Student: The target is a beta-lactamase from Sulfurovum: MKRSLTRCSVSSVWESKMQDIEIYILGGLALFTLWFIRHTINYYYGQKRKLKQLHRFAKEGDLEAQQHLAKRYRRGDMVRKSCEQAAFWYQRAAFSGDEEAKGFLQQFFENHKKRC

The starting nanobody, numbered sequentially along its chain, is: QVQLVESGGGVVQPGRSLRLSCAASGSISNILFMGWYRQAPGKQRELVASINTKNGETNYADSVKGRFTISRDNSKNTMYLQMNSLKPEDTAVYYCYALAIDYDGDDDDTIHFYWGQGTQVTVSS

Predicted structure:
């Protein structure tokens, strides 16, 4: 009688504690998942907005924006890599004496190719 | 598609002048930049000059600034390079190029590069 009641009571309490632990673990995973999703979304849209501002300034003729945008297209940094886009944005910098832009454009013209 | 045809190359004495022409044909409405580059024997290709077809802004390499003038005839879609006070170091094959853009309103604009076959310019006494 004593062992049977003690075993039932201990088993029921231990299953209840295991269920509580599982609920806390699931709750923690849900909170982390929501935090991770929110953090990732905020980072992505922050980078996307910065890239849109960079394009706007480059189109308005800002030389530093043009150099930065060319580097992004050369590396594929938050944009699809495109040697043609990099060449397009490097032109003013090349004439202003930027050796990186000159070197890139010289190779781009010599190869008549998309590689950079 | 854009086709570029260069003309006006030749052999001249130092101090003389030449005018290069580059006629663009085909789908030319999207051309934003036109220009010239050159390659001397045994040397790397060098940008010479460019012109923005929308605002007329020009750029020149330091080696040709003050001697060369790039211009464009909007009615003919022809670009010119007036080369004055030619020096033996200007001897090269001169290539016309064009940059066209297809706008899509975002960072995914399509850029097309076109270039011609080149015209020889030789400056010797």
């Amino acid at each position: 009688m004593k062992r049977s009641l003690t075993r039932c009571s201990v088993s029921s309490v231990w299953e209840s504690k295991m269920q509580d632990i599982e609920i806390y673990i699931l709750g923690g995973l849900a909170l982390f998942t929501l935090w991770f999703i929110r953090h990732t979304i905020n980072y992505y849209y922050g980078q996307k907005r910065k890239l849109k501002q960079l394009h706007r300034f480059a189109k308005e003729g800002d030389l530093e924006a043009q150099q930065h945008l060319a580097k992004r297209y050369r590396r594929g940094d938050m944009v699809r890599k495109s040697c043609e886009q990099a060449a397009f944005w490097y032109q003013r910098a090349a004439f202003s004496g930027d050796e990186e832009a000159k070197g890139f454009l010289q190779q781009f013209f010599e190869n008549h190719k998309k590689r950079c | 598609q854009v086709q570029l045809v260069e003309s006006g190359g030749g052999v001249v004495q130092p101090g003389r002048s030449l005018r290069l022409s580059c006629a663009a044909s085909g789908s030319i409405s999207n051309i934003l930049f036109m220009g010239w580059y050159r390659q001397a024997p045994g040397k790397q290709r060098e940008l010479v000059a460019s012109i923005n077809t929308k605002n007329g802004e020009t750029n020149y390499a330091d080696s040709v600034k003050g001697r060369f003038t790039i211009s464009r005839d909007n009615s003919k879609n022809t670009m010119y390079l007036q080369m004055n006070s030619l020096k033996p170091e200007d001897t090269a094959v001169y290539y016309c190029y064009a940059l066209a853009i297809d706008y899509d309103g975002d960072d995914d604009d399509t850029i097309h590069f076109y270039w011609g076959q080149g015209t020889q310019v030789t400056v010797s006494s």

Tutor: Every structure and binding outcome here comes from prediction rather than measurement.

Student: For the first trial, consider Y97V/D108Y in the binder. Does it raise, lower, or preserve binding to the target?

Tutor: It lowers predicted binding, so the starting design remains our reference, the best so far. In CDR3, Y97 hydrogen-bonds to target Q91 and rests against F109, while the binder's D108 only grazes target Y73. The variant cannot be placed reliably. Losing the tyrosine is a plausible cause, but this pair does not separate the edits.

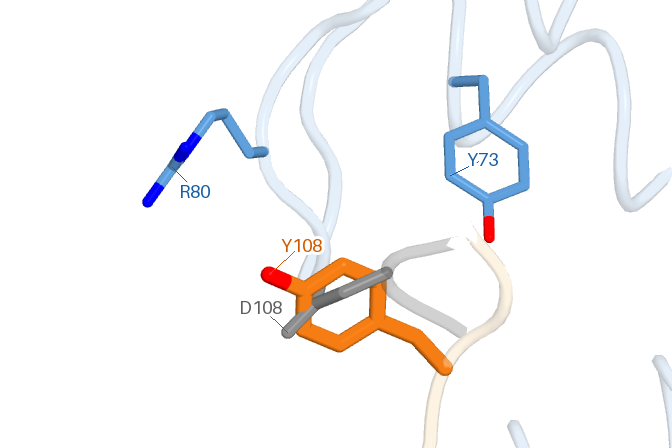
D108Y is shown with target Y73 and R80, with the old side chain gray, the new one orange and target residues blue. In every panel, a dashed line is a polar contact in that particular model; the text follows the consensus of the predictions, so the two can differ.

Student: Can you help me understand how K54R/T58A affects recognition of the target?

Tutor: Predicted recognition is essentially the same, and the reference stays. Neither CDR2 position makes a lasting target contact before or after, although framework W115 loses its hydrogen bond to target H112.

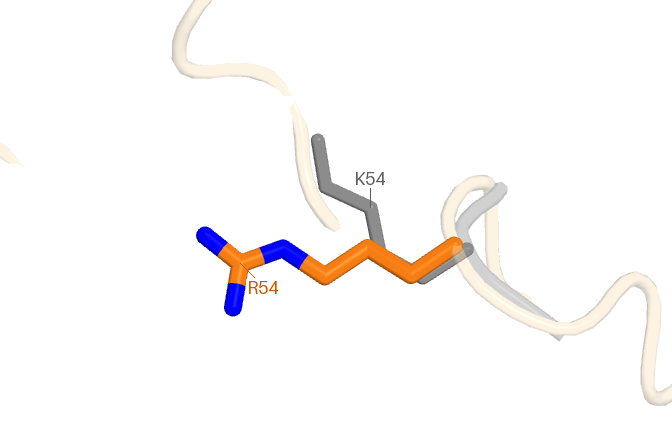
K54R is shown with no target residue close enough to draw.

Student: How would D106L change the binder's engagement?

Tutor: It leaves modelled engagement about unchanged and is not kept. Neither aspartate nor leucine holds a contact from this CDR3 position, which may explain why removing the charge matters little.

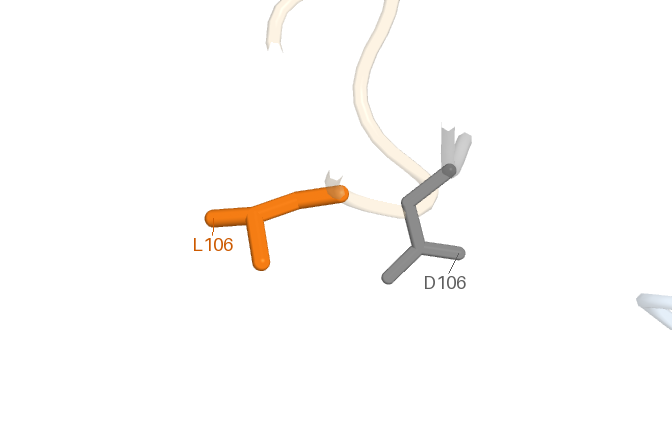
D106L is shown with the old binder laid onto the new pose and no target residue within drawing range.

Student: Consider Y97K. Does it raise, lower, or preserve binding?

Tutor: It lowers predicted binding, and the reference stands. Tyrosine offers a ring to target F109 and a hydrogen bond to Q91, whereas the lysine variant has no dependable pose. Lysine can donate hydrogen bonds, but its flexible, charged chain probably suits this largely hydrophobic patch poorly.

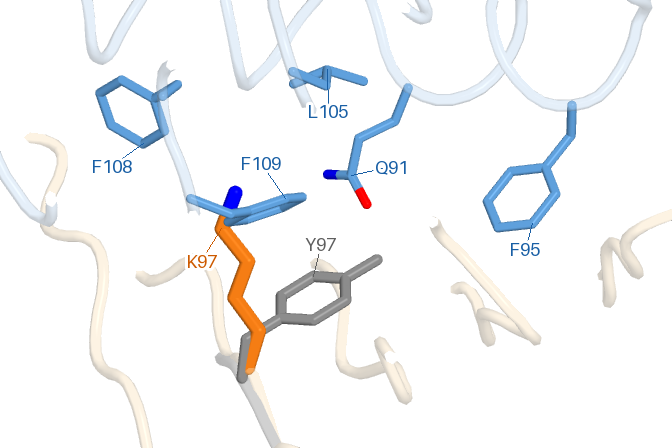
Y97K is laid onto the earlier design's pose, with target Q91, F95, L105, F108 and F109.

Student: What does Y97F/I111T do to recognition?

Tutor: Recognition is predicted to suffer, so both edits are dropped. Phenylalanine lacks the hydroxyl that can bond to target Q91. Threonine is smaller and more polar than CDR3's I111, which lies against target E84, Q85 and F88. The variant's placement is uncertain, and either edit could be responsible.

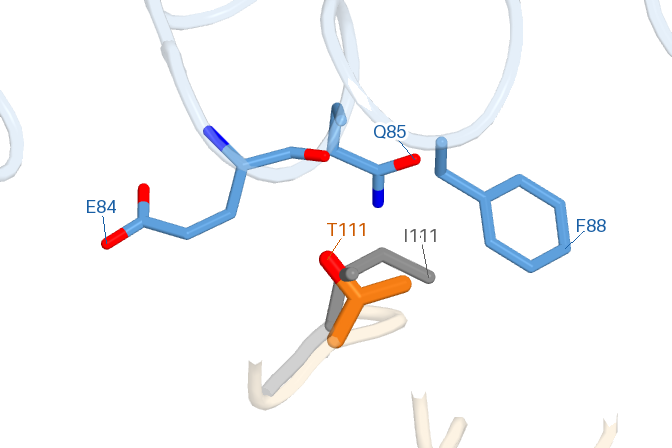
I111T is laid onto the earlier design's pose, with target E84, Q85 and F88.

Student: How would D107G/F113Q change engagement?

Tutor: It weakens computed engagement, leaving the reference in place. In CDR3, D107 merely brushes target H55, but F113 nestles among target E84, A87, F108 and F109. No trustworthy pose emerges for the variant. Trading that ring for a polar amide seems the likelier cause, though glycine could also loosen the loop.

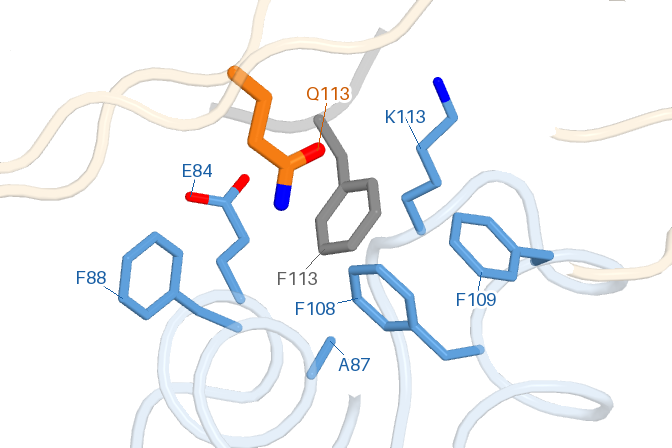
F113Q is shown with target E84, A87, F88, F108, F109 and K113.

Student: Take D107E. Does binding rise, fall, or hold?

Tutor: Predicted binding holds, and the reference is unchanged. Glutamate keeps the negative charge and adds reach, yet the faint touch on target H55 gives way to no consistent contact.

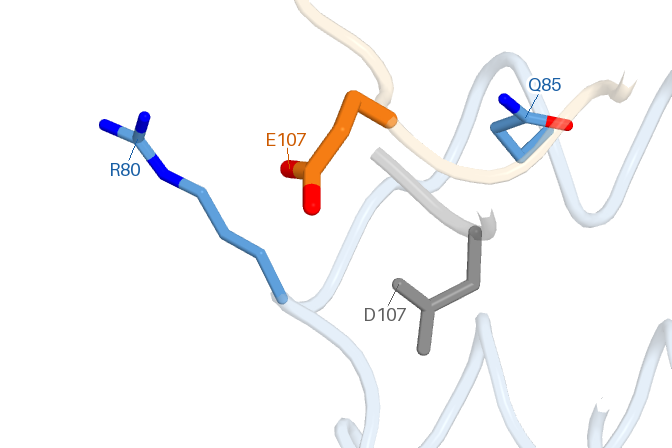
D107E is shown with target R80 and Q85, the old binder laid onto the new pose.

Student: I wonder how D108E/D109T affects recognition.

Tutor: It looks essentially the same in the prediction, so neither edit is kept. Binder position 108 loses its glancing contact with target Y73. T109 gives up the aspartate's salt bridge to target K59 but retains the backbone hydrogen bond to Q85. That suggests the salt bridge is dispensable here.

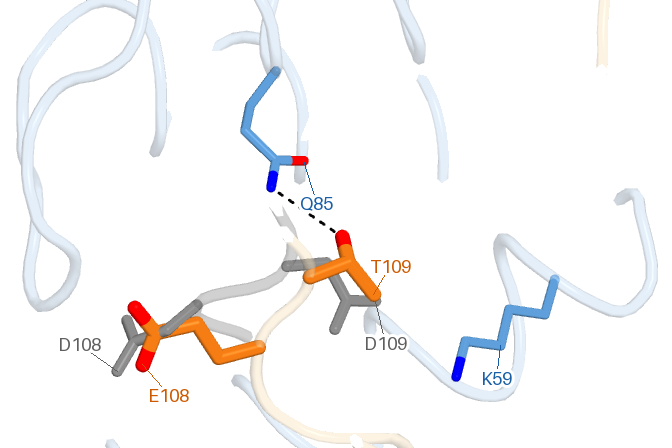
D108E/D109T is shown with target K59 and Q85.

Student: How would S50D/Y97R alter engagement?

Tutor: It weakens predicted engagement, and the reference stays. CDR2's S50 sits against target F95, while the binder's Y97 meets target Q91 and F109. The variant has no reliable binding arrangement. Placing charges beside those aromatic rings is probably costly, although the share of each edit is unknown.

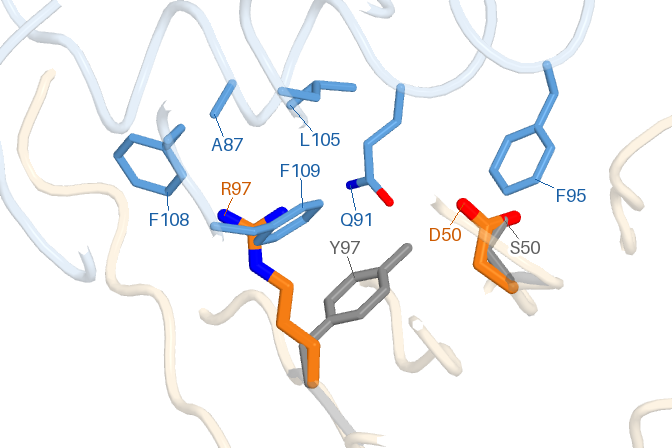
S50D/Y97R is laid onto the earlier design's pose, with target residues including Q91, F95 and F109.

Student: Consider F33W. Does it raise, lower, or preserve binding?

Tutor: It raises predicted binding greatly and becomes the reference. In CDR1, F33 touches only target F88, whereas tryptophan spans F88, Q91 and R92. Its larger ring system appears to cover more of this helical face. Elsewhere, binder Q44 meets target Q106, binder I101 meets target F88, and binder D108 hydrogen-bonds to target Y73.

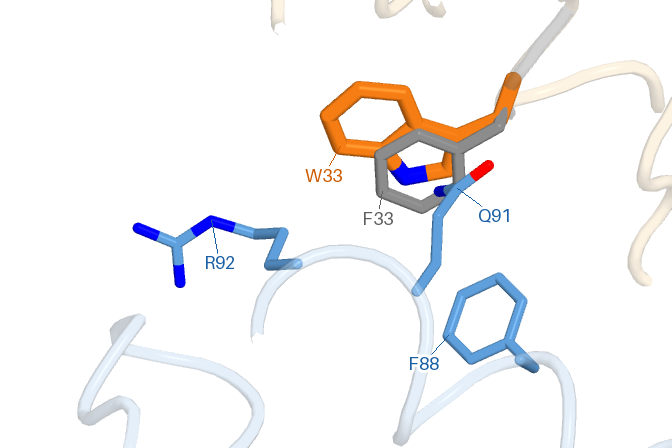
F33W is shown with target F88, Q91 and R92.

Student: Help me understand the effect of S50N/D107Y on recognition.

Tutor: Modelled recognition improves, and both edits join W33 in the reference. N50 keeps serine's contact with target F95 and adds hydrogen bonds to the side chain and backbone of Q91, a role well suited to an amide. Where D107 has no stable contact, Y107 leans on target K52 and H55, and its backbone bonds to H55 and Y73.

Binder E57, L99 and F113 also gain packing against target R92, Q91 and H112, respectively, while the recent Q44 contact and D108 hydrogen bond disappear. This trial alone cannot apportion the gain.

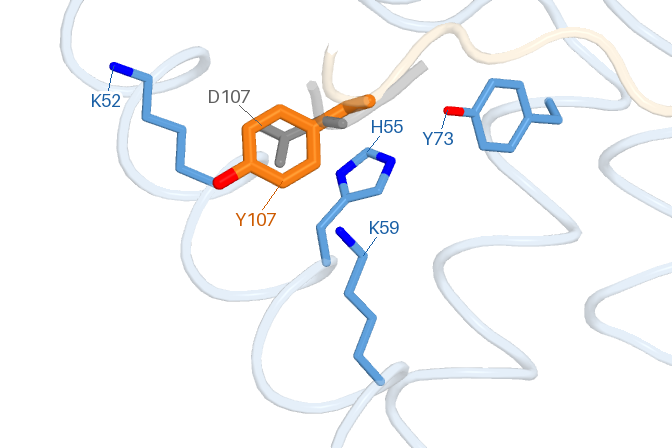
D107Y is shown with target K52, H55, K59 and Y73.

Student: How would Y107L change engagement?

Tutor: Expected engagement is about unchanged, so Y107 stays. Leucine maintains none of the tyrosine's contacts with target K52, H55 and Y73. Those contacts therefore seem to contribute little, which points indirectly to N50 as the more useful half of the previous pair.

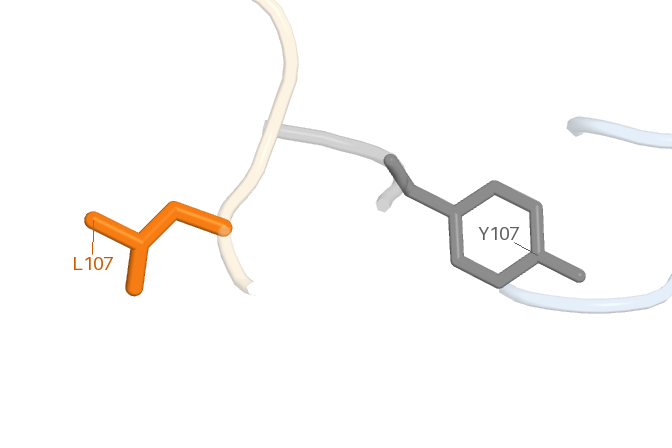
Y107L is shown with the old binder laid onto the new pose and no target residue near enough to draw.

Student: Does I111Y raise, lower, or preserve binding?

Tutor: It lowers computed binding, so I111 is retained. Tyrosine touches the same target residues, E84, Q85 and F88. However, target H112 loses its hydrogen bonds with binder Y37 and W115 and its packing with F113. The bulkier side chain may shift the binder enough to disturb that end of the interface.

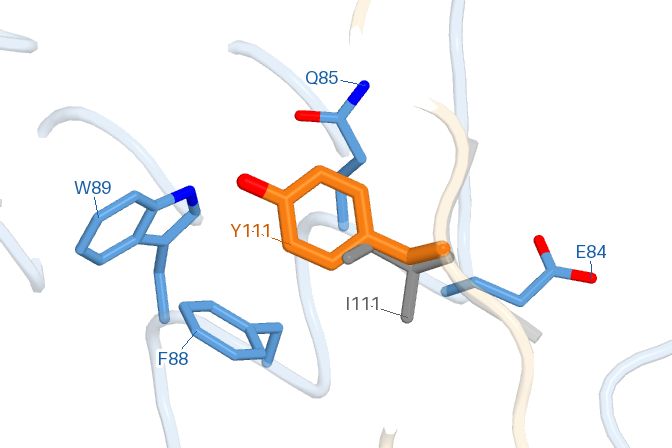
I111Y is shown with target E84, Q85, F88 and W89.

Student: What happens to recognition with N50F?

Tutor: It suffers badly in the prediction, and N50 stays. Phenylalanine contacts target Q91 and F95 but cannot reproduce asparagine's hydrogen bonds to Q91. The packing that binder E57, L99 and F113 gained with S50N/D107Y also goes. New contacts from binder Y103 to target K59, and from F113 to target E84 and A87, do not compensate. This site seems to prefer something compact and polar.

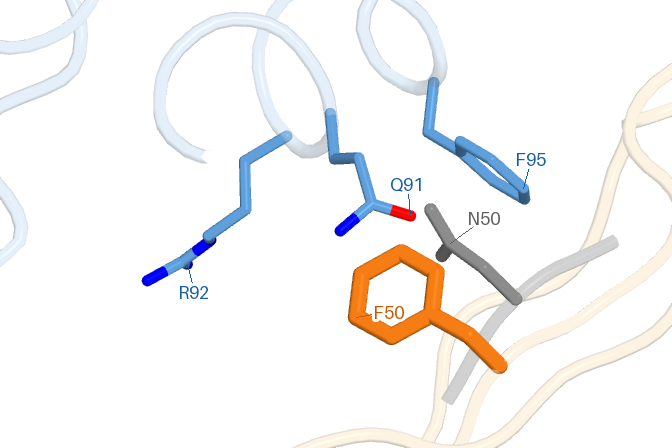
N50F is shown with target Q91, R92 and F95.

Student: How would L99F change engagement?

Tutor: It strengthens predicted engagement and is carried into the reference. CDR3's L99 lies against target F88 and Q91, and phenylalanine additionally reaches A87 and F108, plausibly filling a hydrophobic space more completely. Binder Q44 regains target Q106, and Y107 reaches target K48. The gain comes despite losing N50's bond to the target Q91 backbone, along with packing by binder R45 on target H112 and binder E57 on target R92.

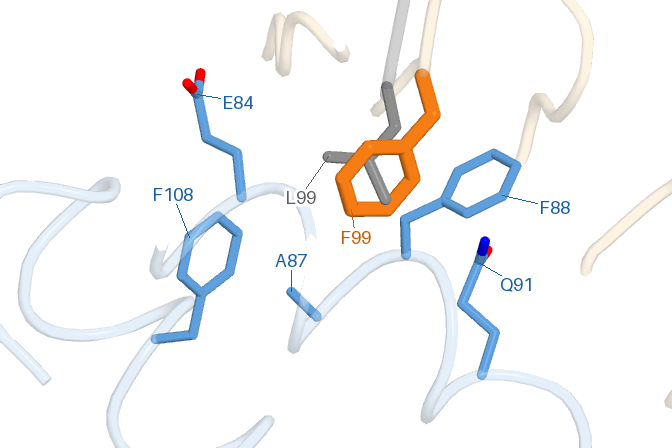
L99F is shown with target E84, A87, F88, Q91 and F108.

Student: Consider N50Y/D108L. Does binding rise, fall, or hold?

Tutor: Predicted binding falls sharply, and the reference stands. Y50 rests against target Q91 and F95 without asparagine's hydrogen bond. L108 loses the aspartate's marginal contacts with target H55, Y73 and Q85, and binder Q44 leaves target Q106. The resemblance to N50F suggests that the ring at 50 is the problem, though D108L is not tested alone.

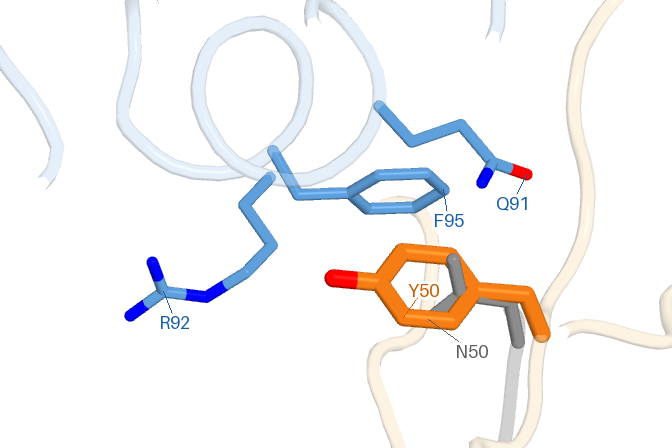
N50Y is shown with target Q91, R92 and F95.

Student: I wonder what F99E does to recognition.

Tutor: Modelled recognition suffers greatly, so F99 stays. Glutamate hydrogen-bonds to target Q91 but abandons the ring's packing against A87, F88, Q91 and F108. Binder W33 also loses target Q91 and R92, and binder D106 loses a salt bridge to target K52. Added packing by binder I101, F113 and W115 does not make up for this. A hydrogen bond probably cannot repay putting a charge in such hydrophobic surroundings.

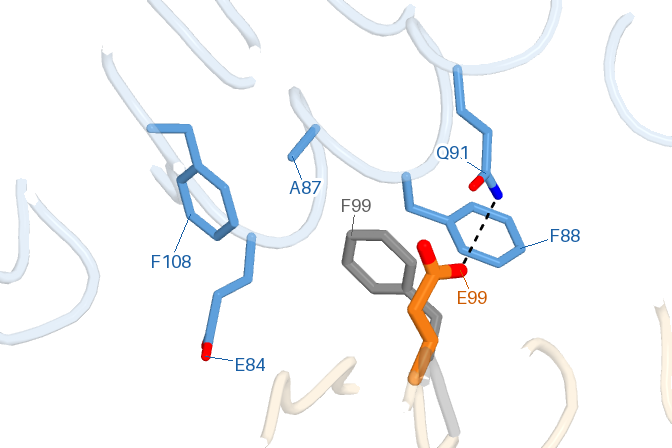
F99E is shown with target E84, A87, F88, Q91 and F108.

Student: Which design comes out best overall?

Tutor: The one carrying F33W/S50N/L99F/D107Y, which has a confidently modelled interface and is predicted to bind far better than the start: QVQLVESGGGVVQPGRSLRLSCAASGSISNILWMGWYRQAPGKQRELVANINTKNGETNYADSVKGRFTISRDNSKNTMYLQMNSLKPEDTAVYYCYAFAIDYDGDYDDTIHFYWGQGTQVTVSS

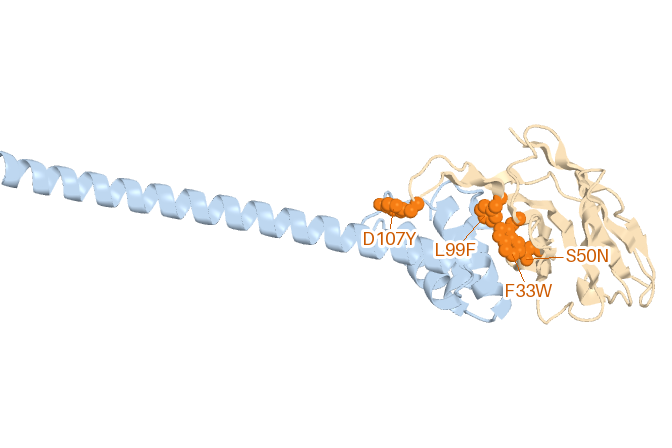
The whole final complex is shown with the target pale blue, the binder pale orange and the side chains that differ from the start as orange spheres.

Student: What does this target want from a binder?

Tutor: The predictions favor aromatic coverage of the helical surface around target F88, F108 and F109, combined with neutral hydrogen-bond partners for Q91. On the binder, that means tryptophan at 33, phenylalanine at 99, tyrosine at 97 and a compact polar residue such as asparagine at 50. They also favor keeping isoleucine at 111 and phenylalanine at 113, although the evidence for 113 comes from a paired edit. Framework Y37, R45, L47 and W115 together contact target F95, F109, E110 and H112, and CDR2's E57 forms a salt bridge with target R92, but no trial edits them.

The predictions disfavor charge at binder positions 97 and 99, and bulky rings at 50 and 111. Binder positions 54, 58 and 106 through 109 tolerate several substitutions, even some that erase contacts, so they appear to matter less than the residues facing the target's aromatic patch.